# Nanobody variants against a DUF2442 domain-containing protein

The target is a DUF2442 domain-containing protein from Cyanophyceae.

Target sequence: MICPKITSAKIIENYTLLVTFSNHQTRKYNCEKLTENPAFLPLKQYSFFKNFQIDPSGSGIVWNDEIDISEYEIWTNGIQESALDQLSTSVNPDHD

Starting nanobody, numbered sequentially rather than by an antibody scheme: QVQLVESGGALVQPGGSLRLSCAASGFTIRSYEMRWYRQAPGKEREWVAGIDALWDHPSYEDSVEGRFTISRDDARNTVYLQMNSLKPEDTAVYYCTKINLISRRRGREEYWGQGTQVTVSS

Predicted complex (target, then binder):
Amino acid sequence: MICPKITSAKIIENYTLLVTFSNHQTRKYNCEKLTENPAFLPLKQYSFFKNFQIDPSGSGIVWNDEIDISEYEIWTNGIQESALDQLSTSVNPDHD
Amino acid sequence: QVQLVESGGALVQPGGSLRLSCAASGFTIRSYEMRWYRQAPGKEREWVAGIDALWDHPSYEDSVEGRFTISRDDARNTVYLQMNSLKPEDTAVYYCTKINLISRRRGREEYWGQGTQVTVSS
Repeated sequence: MICPKITSAKIIENYTLLVTFSNHQTRKYNCEKLTENPAFLPLKQYSFFKNFQIDPSGSGIVWNDEIDISEYEIWTNGIQESALDQLSTSVNPDHD
Repeated sequence: QVQLVESGGALVQPGGSLRLSCAASGFTIRSYEMRWYRQAPGKEREWVAGIDALWDHPSYEDSVEGRFTISRDDARNTVYLQMNSLKPEDTAVYYCTKINLISRRRGREEYWGQGTQVTVSS
């Protein structure tokens, strides 16, 4: 598993996290999608959703002992920012 | 309580088609990555295809890509493997499994059905 670790995360809108990884890349992850899985229904409450922590090892986003998402899920199924993200990461001097 | 029942295996001629079904009970398939594996006599079990839990992103082993299609029907709690252009090397017992990759704290859980035999021969 060659998934980078999470270094930071912030809410950007509508239950969406912008997650930054150790390789300096980002993923947008819509946590509302998670609520289609009954185990994640508490995330429908914004007060619960907003009180997340990043696992100290960078291996996930954690709301409590039973509700978390892995860095693998976010890395694999999160959305790279638009075509601009791809252009930005390949053209900008801040990566590679 | 958790059960996966594979069906649809049969004897078919090369070039033929089959559709395998994996009926799940005791859990909701939408909560898990669902995968197909196969095992030919005297060989190691190998991954064939998978479909992501939330986003329905399919993935395939190289030798079946373009010929096999994994899908799921959440209303019937069933996963399918459509197999086209079958070859003798596709002969195997096919197994369905569920895997949790979304959460690290709930741990990885792997569960297997009893399999369904697919035989491709002239």

However plausible they look, all structures and binding effects here are computed, not measured.

1. Once aspartate 52 to proline and tryptophan 55 to tyrosine are introduced into the binder's CDR2, the predicted interaction weakens sharply. In the starting design, Asp52 hydrogen-bonds to target Asn77, while Trp55 lies against target Tyr29, Lys33 and Asn77 and hydrogen-bonds to Glu73. The candidate cannot be placed reliably. Proline lacks a polar side chain and tyrosine covers less surface, so either mutation could be responsible.

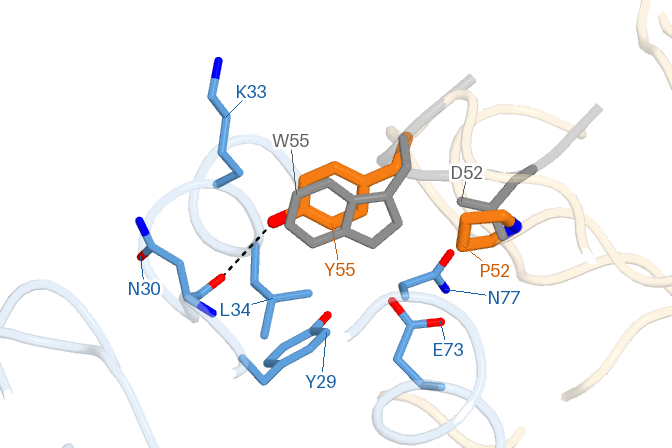
Tryptophan 55 to tyrosine and aspartate 52 to proline near target Tyr29, Lys33, Glu73 and Asn77, with old side chains gray, new ones orange and target residues blue. Here and below, any dashes link polar atoms that lie close in one sampled model; a bond that most other predictions lack is treated as absent in the text.

2. Changing leucine 54 to valine has the consequence of weaker predicted binding. Leu54 rests against target Lys33 and Leu34 and makes a backbone hydrogen bond to Lys33. The shorter valine may reach that helix less well in this particular design, though its position is too uncertain to confirm this.

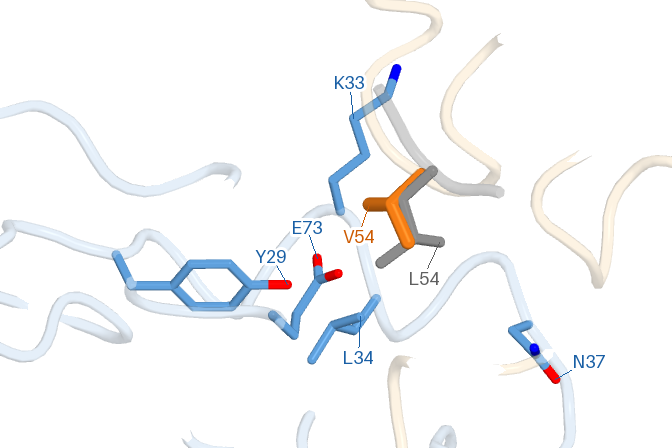
Leucine 54 to valine beside target Lys33, Leu34 and Asn37.

3. With histidine 57 to valine and serine 103 to histidine, predicted affinity falls far below the best design so far, which is still the start. His57 hydrogen-bonds to target Asn77, and Ser103 in CDR3 to target Asp68. No dependable pose emerges for the candidate. Valine cannot make a side-chain hydrogen bond, and histidine may be too bulky beside the target's strand, but the two effects cannot be separated.

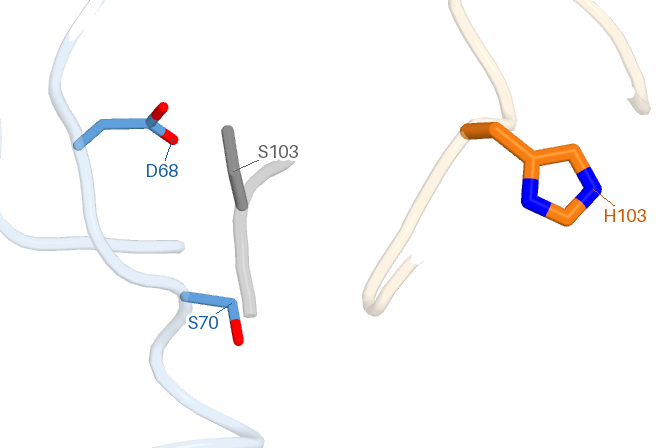
Serine 103 to histidine, overlaid on the earlier pose, with target Asp68 and Ser70.

4. Bearing serine 31 to arginine, tryptophan 55 to leucine and arginine 106 to lysine, the binder is expected to bind less strongly. Originally, Ser31 in CDR1 hydrogen-bonds to target Asn37 and Arg106 in CDR3 touches target Ala39. The new contacts are unresolved. Leucine has neither tryptophan's broad ring nor its hydrogen-bond donor for target Glu73, which makes it one plausible cause.

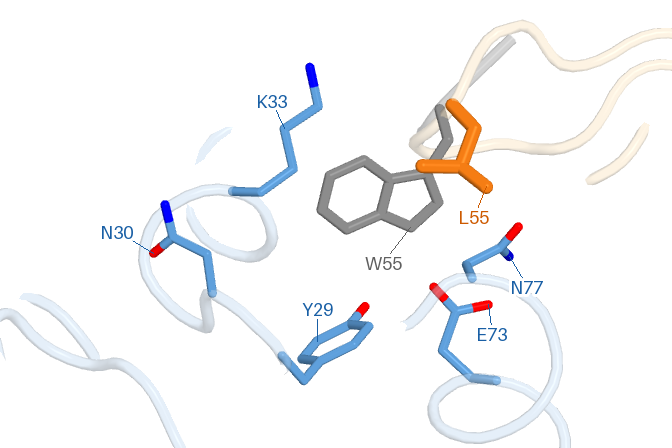
Tryptophan 55 to leucine, overlaid on the earlier pose, among target Tyr29, Lys33, Glu73 and Asn77.

5. Once tryptophan 55 to glutamine is introduced alone, the modelled interaction weakens. Glutamine can still donate a hydrogen bond, but it has no flat ring to lay against target Tyr29, Lys33 and Asn77. The candidate has no trustworthy pose, yet this isolated mutation suggests that a polar group alone cannot replace the indole.

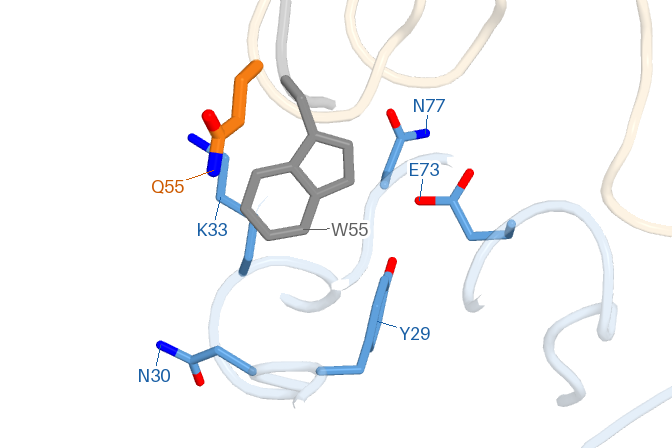
Tryptophan 55 to glutamine, overlaid on the earlier pose, with target Tyr29, Lys33, Glu73 and Asn77.

6. The computed consequence of arginine 30 to lysine, leucine 101 to glycine and serine 103 to tyrosine is much weaker binding. Arg30 forms a salt bridge with target Glu36, close to the like charge of target Lys33. Leu101 leans on target Tyr72 and makes a backbone hydrogen bond to Ser70. With the new geometry unknown, the likely costs are glycine's lost packing and added flexibility, and tyrosine's bulk where serine met target Asp68.

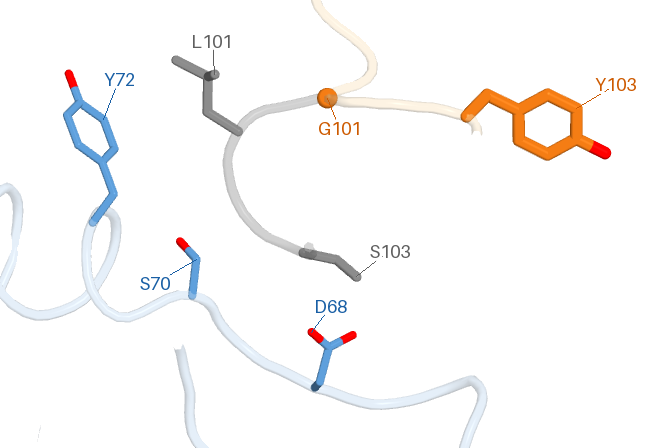
Serine 103 to tyrosine and leucine 101 to glycine, overlaid on the earlier pose, near target Asp68, Ser70 and Tyr72.

7. For tryptophan 55 to tyrosine, arginine 104 to lysine and arginine 105 to tyrosine, predicted affinity is diminished versus the best design so far. Both arginines face an acidic patch: Arg104 pairs with target Glu71, Arg105 pairs with target Asp55, and each makes a backbone hydrogen bond to target Asp68. The candidate's placement is uncertain, so the loss could come from disturbing this network, shrinking the ring at binder position 55, or both.

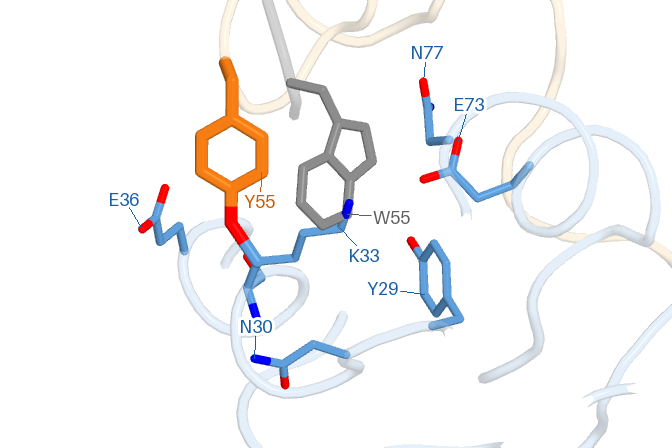
Tryptophan 55 to tyrosine with target Tyr29, Lys33, Glu73 and Asn77.

8. Carrying leucine 54 to phenylalanine, histidine 57 to tyrosine and serine 103 to tyrosine, the binder is predicted to bind far less strongly. The original residues meet target Lys33 and Leu34, Asn77, and Asp68, respectively. Every replacement is larger, so crowding is a reasonable guess, although there is no reliable complex in which to check it.

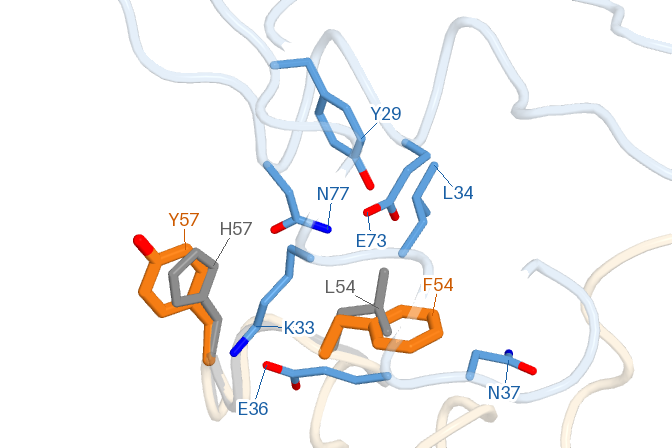
Leucine 54 to phenylalanine and histidine 57 to tyrosine, overlaid on the earlier pose, near target Lys33, Leu34 and Asn77.

9. Once leucine 101 to isoleucine is introduced, the predicted interaction weakens greatly. Size and hydrophobicity hardly change, but the side chain now branches next to the backbone. That could upset both the packing against target Tyr72 and the backbone bond to target Ser70. This is an inference, since the candidate settles into no convincing pose.

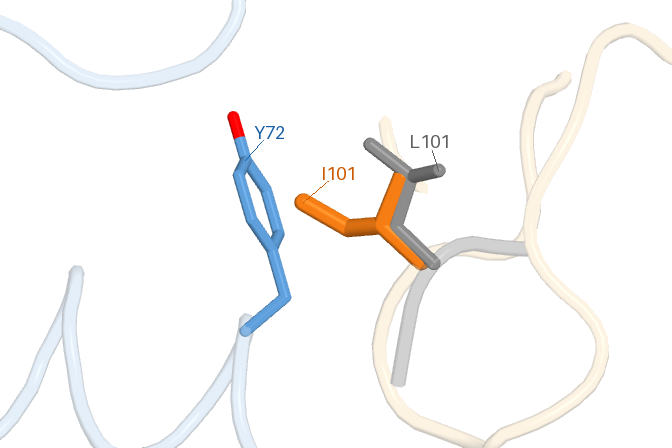
Leucine 101 to isoleucine beside target Tyr72.

10. The consequence of serine 31 to phenylalanine and arginine 105 to tyrosine is stronger predicted binding, and both mutations are carried forward. Phe31 trades serine's hydrogen bond for packing against target Glu36, Asn37 and Pro38. Tyr105 makes no lasting contact, giving up the salt bridge to target Asp55. Binder Arg104 takes over that partner, releasing target Glu71 and its backbone bond to Asp68. One arginine therefore seems sufficient for this patch, though the candidate does not show which mutation brings the gain.

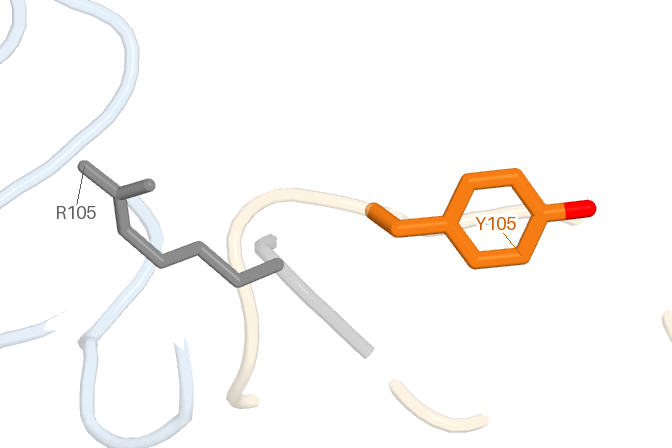
Arginine 105 to tyrosine, with the old binder overlaid on the new pose and no target residue close enough to draw.

11. With arginine 30 to serine, tryptophan 55 to arginine and histidine 57 to arginine, computed affinity drops far below that of candidate 10, now the best design so far. The mutations remove the charge that pairs with target Glu36, the ring that covers target Tyr29 and the histidine bonded to target Asn77. The new arrangement is undetermined, but Arg55 might also be repelled by target Lys33.

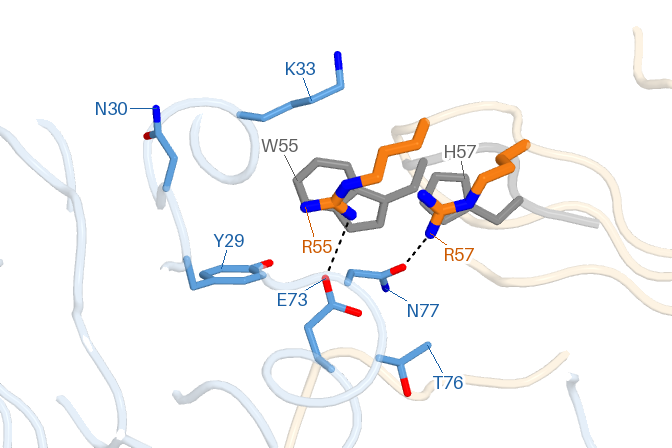
Tryptophan 55 to arginine and histidine 57 to arginine near target Tyr29, Lys33, Glu73 and Asn77.

12. Bearing aspartate 52 to tyrosine and arginine 104 to isoleucine, the binder is expected to bind much less strongly. In candidate 10, Arg104 forms salt bridges with target Asp55 and Asp68 and lies along Ser59, Gly60 and Val62. Isoleucine offers no charge, and Tyr105 cannot supply one. Tyrosine may also fit poorly where Asp52 meets target Asn77. Without a credible pose, both explanations stay open.

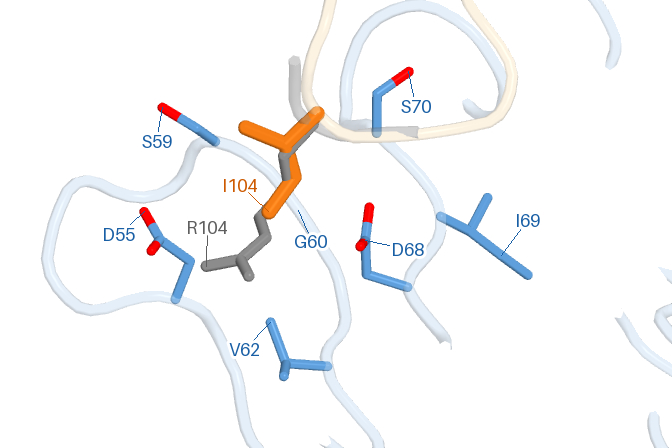
Arginine 104 to isoleucine with target Asp55, Ser59, Val62 and Asp68.

13. Once leucine 54 to valine, isoleucine 102 to leucine and serine 103 to threonine are introduced, the modelled interaction strengthens, making this the best design so far. Val54 still meets target Lys33 and Leu34. Leu102 loses target Leu34 but keeps the packing against Phe40 and Glu73 and the backbone bonds with Ser70, while Thr103 only grazes that strand. Elsewhere, Trp55 gains a hydrogen bond to target Tyr29 and Arg104 regains its backbone bond to target Asp68, although Phe31 leaves target Glu36 and Asp52 again nears the like charge of target Glu73. Valine alone was unfavorable in candidate 2, so either its effect depends on context or the CDR3 mutations outweigh it.

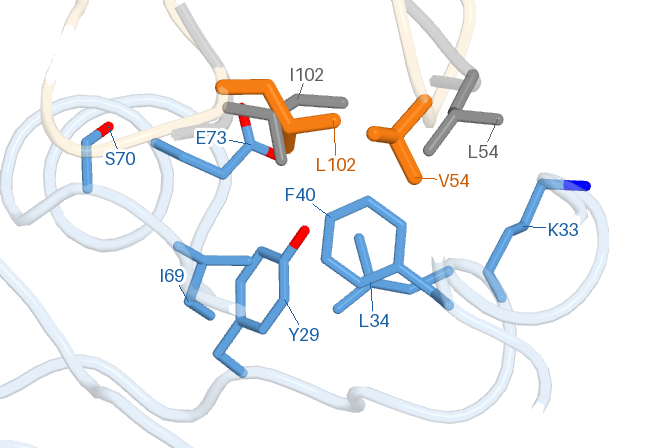
Isoleucine 102 to leucine and leucine 54 to valine with target Lys33, Leu34, Phe40, Ser70 and Glu73.

14. Changing histidine 57 to lysine leaves predicted binding about the same, and the mutation is not kept. His57 hydrogen-bonds to target Asn77, whereas Lys57 merely brushes target Thr76 and Asn77. The bond from Trp55 to target Tyr29 also disappears. Neither hydrogen bond appears essential in this setting.

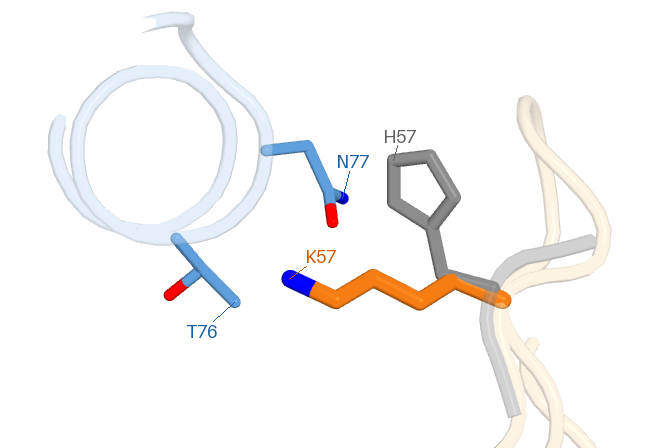
Histidine 57 to lysine beside target Thr76 and Asn77.

15. With aspartate 52 to threonine and valine 54 to leucine, predicted affinity is roughly retained, so candidate 13 stays the best design so far. Thr52 preserves the hydrogen bond to target Asn77 without putting a negative charge near Glu73, and Leu54 touches the same residues as valine. Binder Glu33 gains a hydrogen bond to target Tyr72 as Arg106 loses its packing there, and Phe31 recovers target Glu36. These changes may be minor or may cancel out.

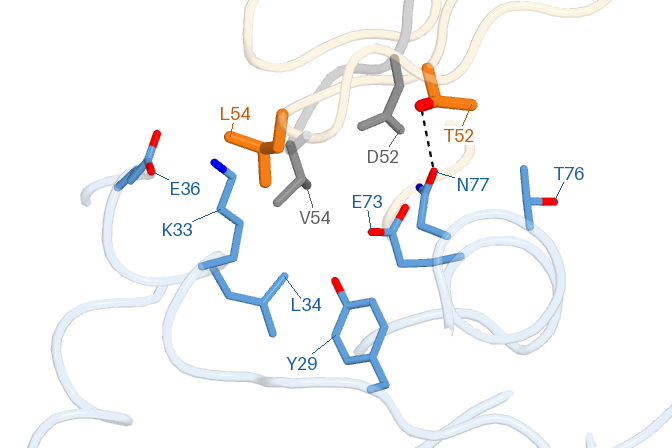
Valine 54 to leucine and aspartate 52 to threonine near target Lys33, Leu34, Glu73 and Asn77.

16. Carrying arginine 35 to methionine, valine 54 to serine and leucine 102 to histidine, the binder is predicted to bind far less strongly. Arg35 only skims target Tyr72, but Val54 and Leu102 supply nonpolar contact with target Leu34 and Phe40, respectively. Making both polar probably undermines that packing, though the candidate's own contacts cannot be assigned.

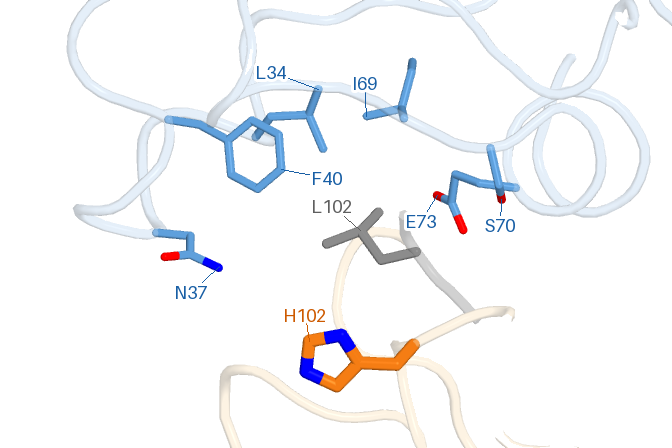
Leucine 102 to histidine, overlaid on the earlier pose, among target Leu34, Phe40, Ser70 and Glu73.

17. Once phenylalanine 31 to serine is introduced, the predicted interaction strengthens, and the mutation is kept. The restored serine hydrogen-bonds to target Asn37, replacing the ring's packing against Asn37 and Pro38. Binder Arg30 loses both its salt bridge to target Glu36 and its unfavorable closeness to target Lys33. A small polar residue seems to suit this loop better, which hints that the gain in candidate 10 came from binder position 105.

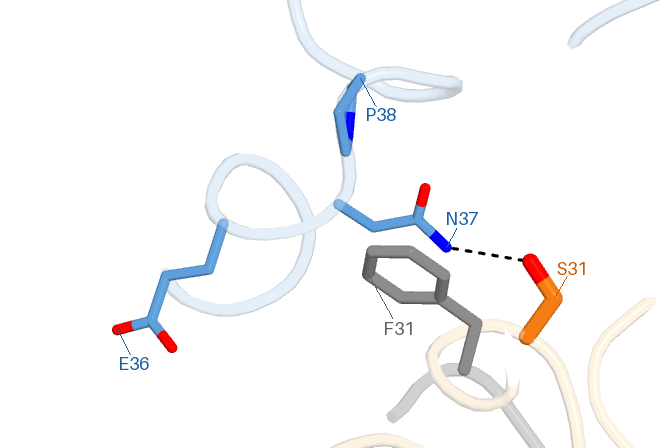
Phenylalanine 31 to serine with target Glu36, Asn37 and Pro38.

Candidate 17 is the best design overall, with a confidently modelled interface and far better predicted binding than the start. It carries leucine 54 to valine, isoleucine 102 to leucine, serine 103 to threonine and arginine 105 to tyrosine.

Final sequence: QVQLVESGGALVQPGGSLRLSCAASGFTIRSYEMRWYRQAPGKEREWVAGIDAVWDHPSYEDSVEGRFTISRDDARNTVYLQMNSLKPEDTAVYYCTKINLLTRYRGREEYWGQGTQVTVSS

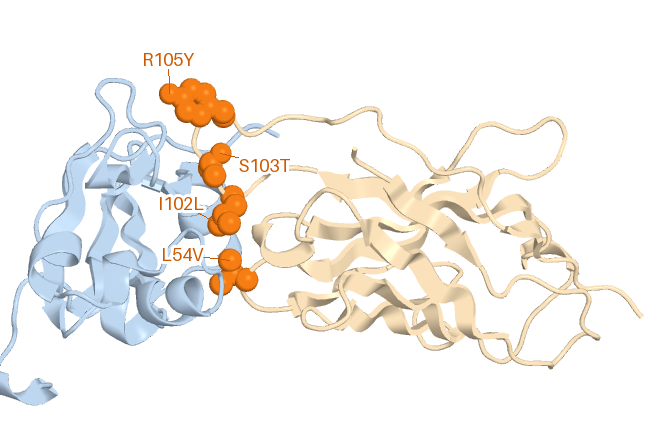
The whole final complex, with the target pale blue, the binder pale orange and side chains that differ from the start as orange spheres.

Against the target's helices, the predictions favor a CDR2 with tryptophan at 55, covering target Tyr29, Lys33 and Asn77 and bonding to Glu73, next to a modest aliphatic residue at 54. Position 52 appears to suit a small hydrogen-bonding partner for target Asn77, and 57 accepts histidine or lysine. In CDR1, serine is preferred to phenylalanine at 31, facing target Asn37.

In CDR3, they favor leucine at 101 against target Tyr72 and an aliphatic residue at 102 against target Phe40, both with backbone bonds to target Ser70. A small hydroxyl residue fits at 103, and arginine at 104 pairs with target Asp55 and Asp68, so 105 need not be charged. The clearest things to avoid are isoleucine at 101 and replacing Trp55. Rings at 103, polar residues at 54 and 102, and an uncharged 104 also look unfavorable, although that evidence comes only from combined mutations.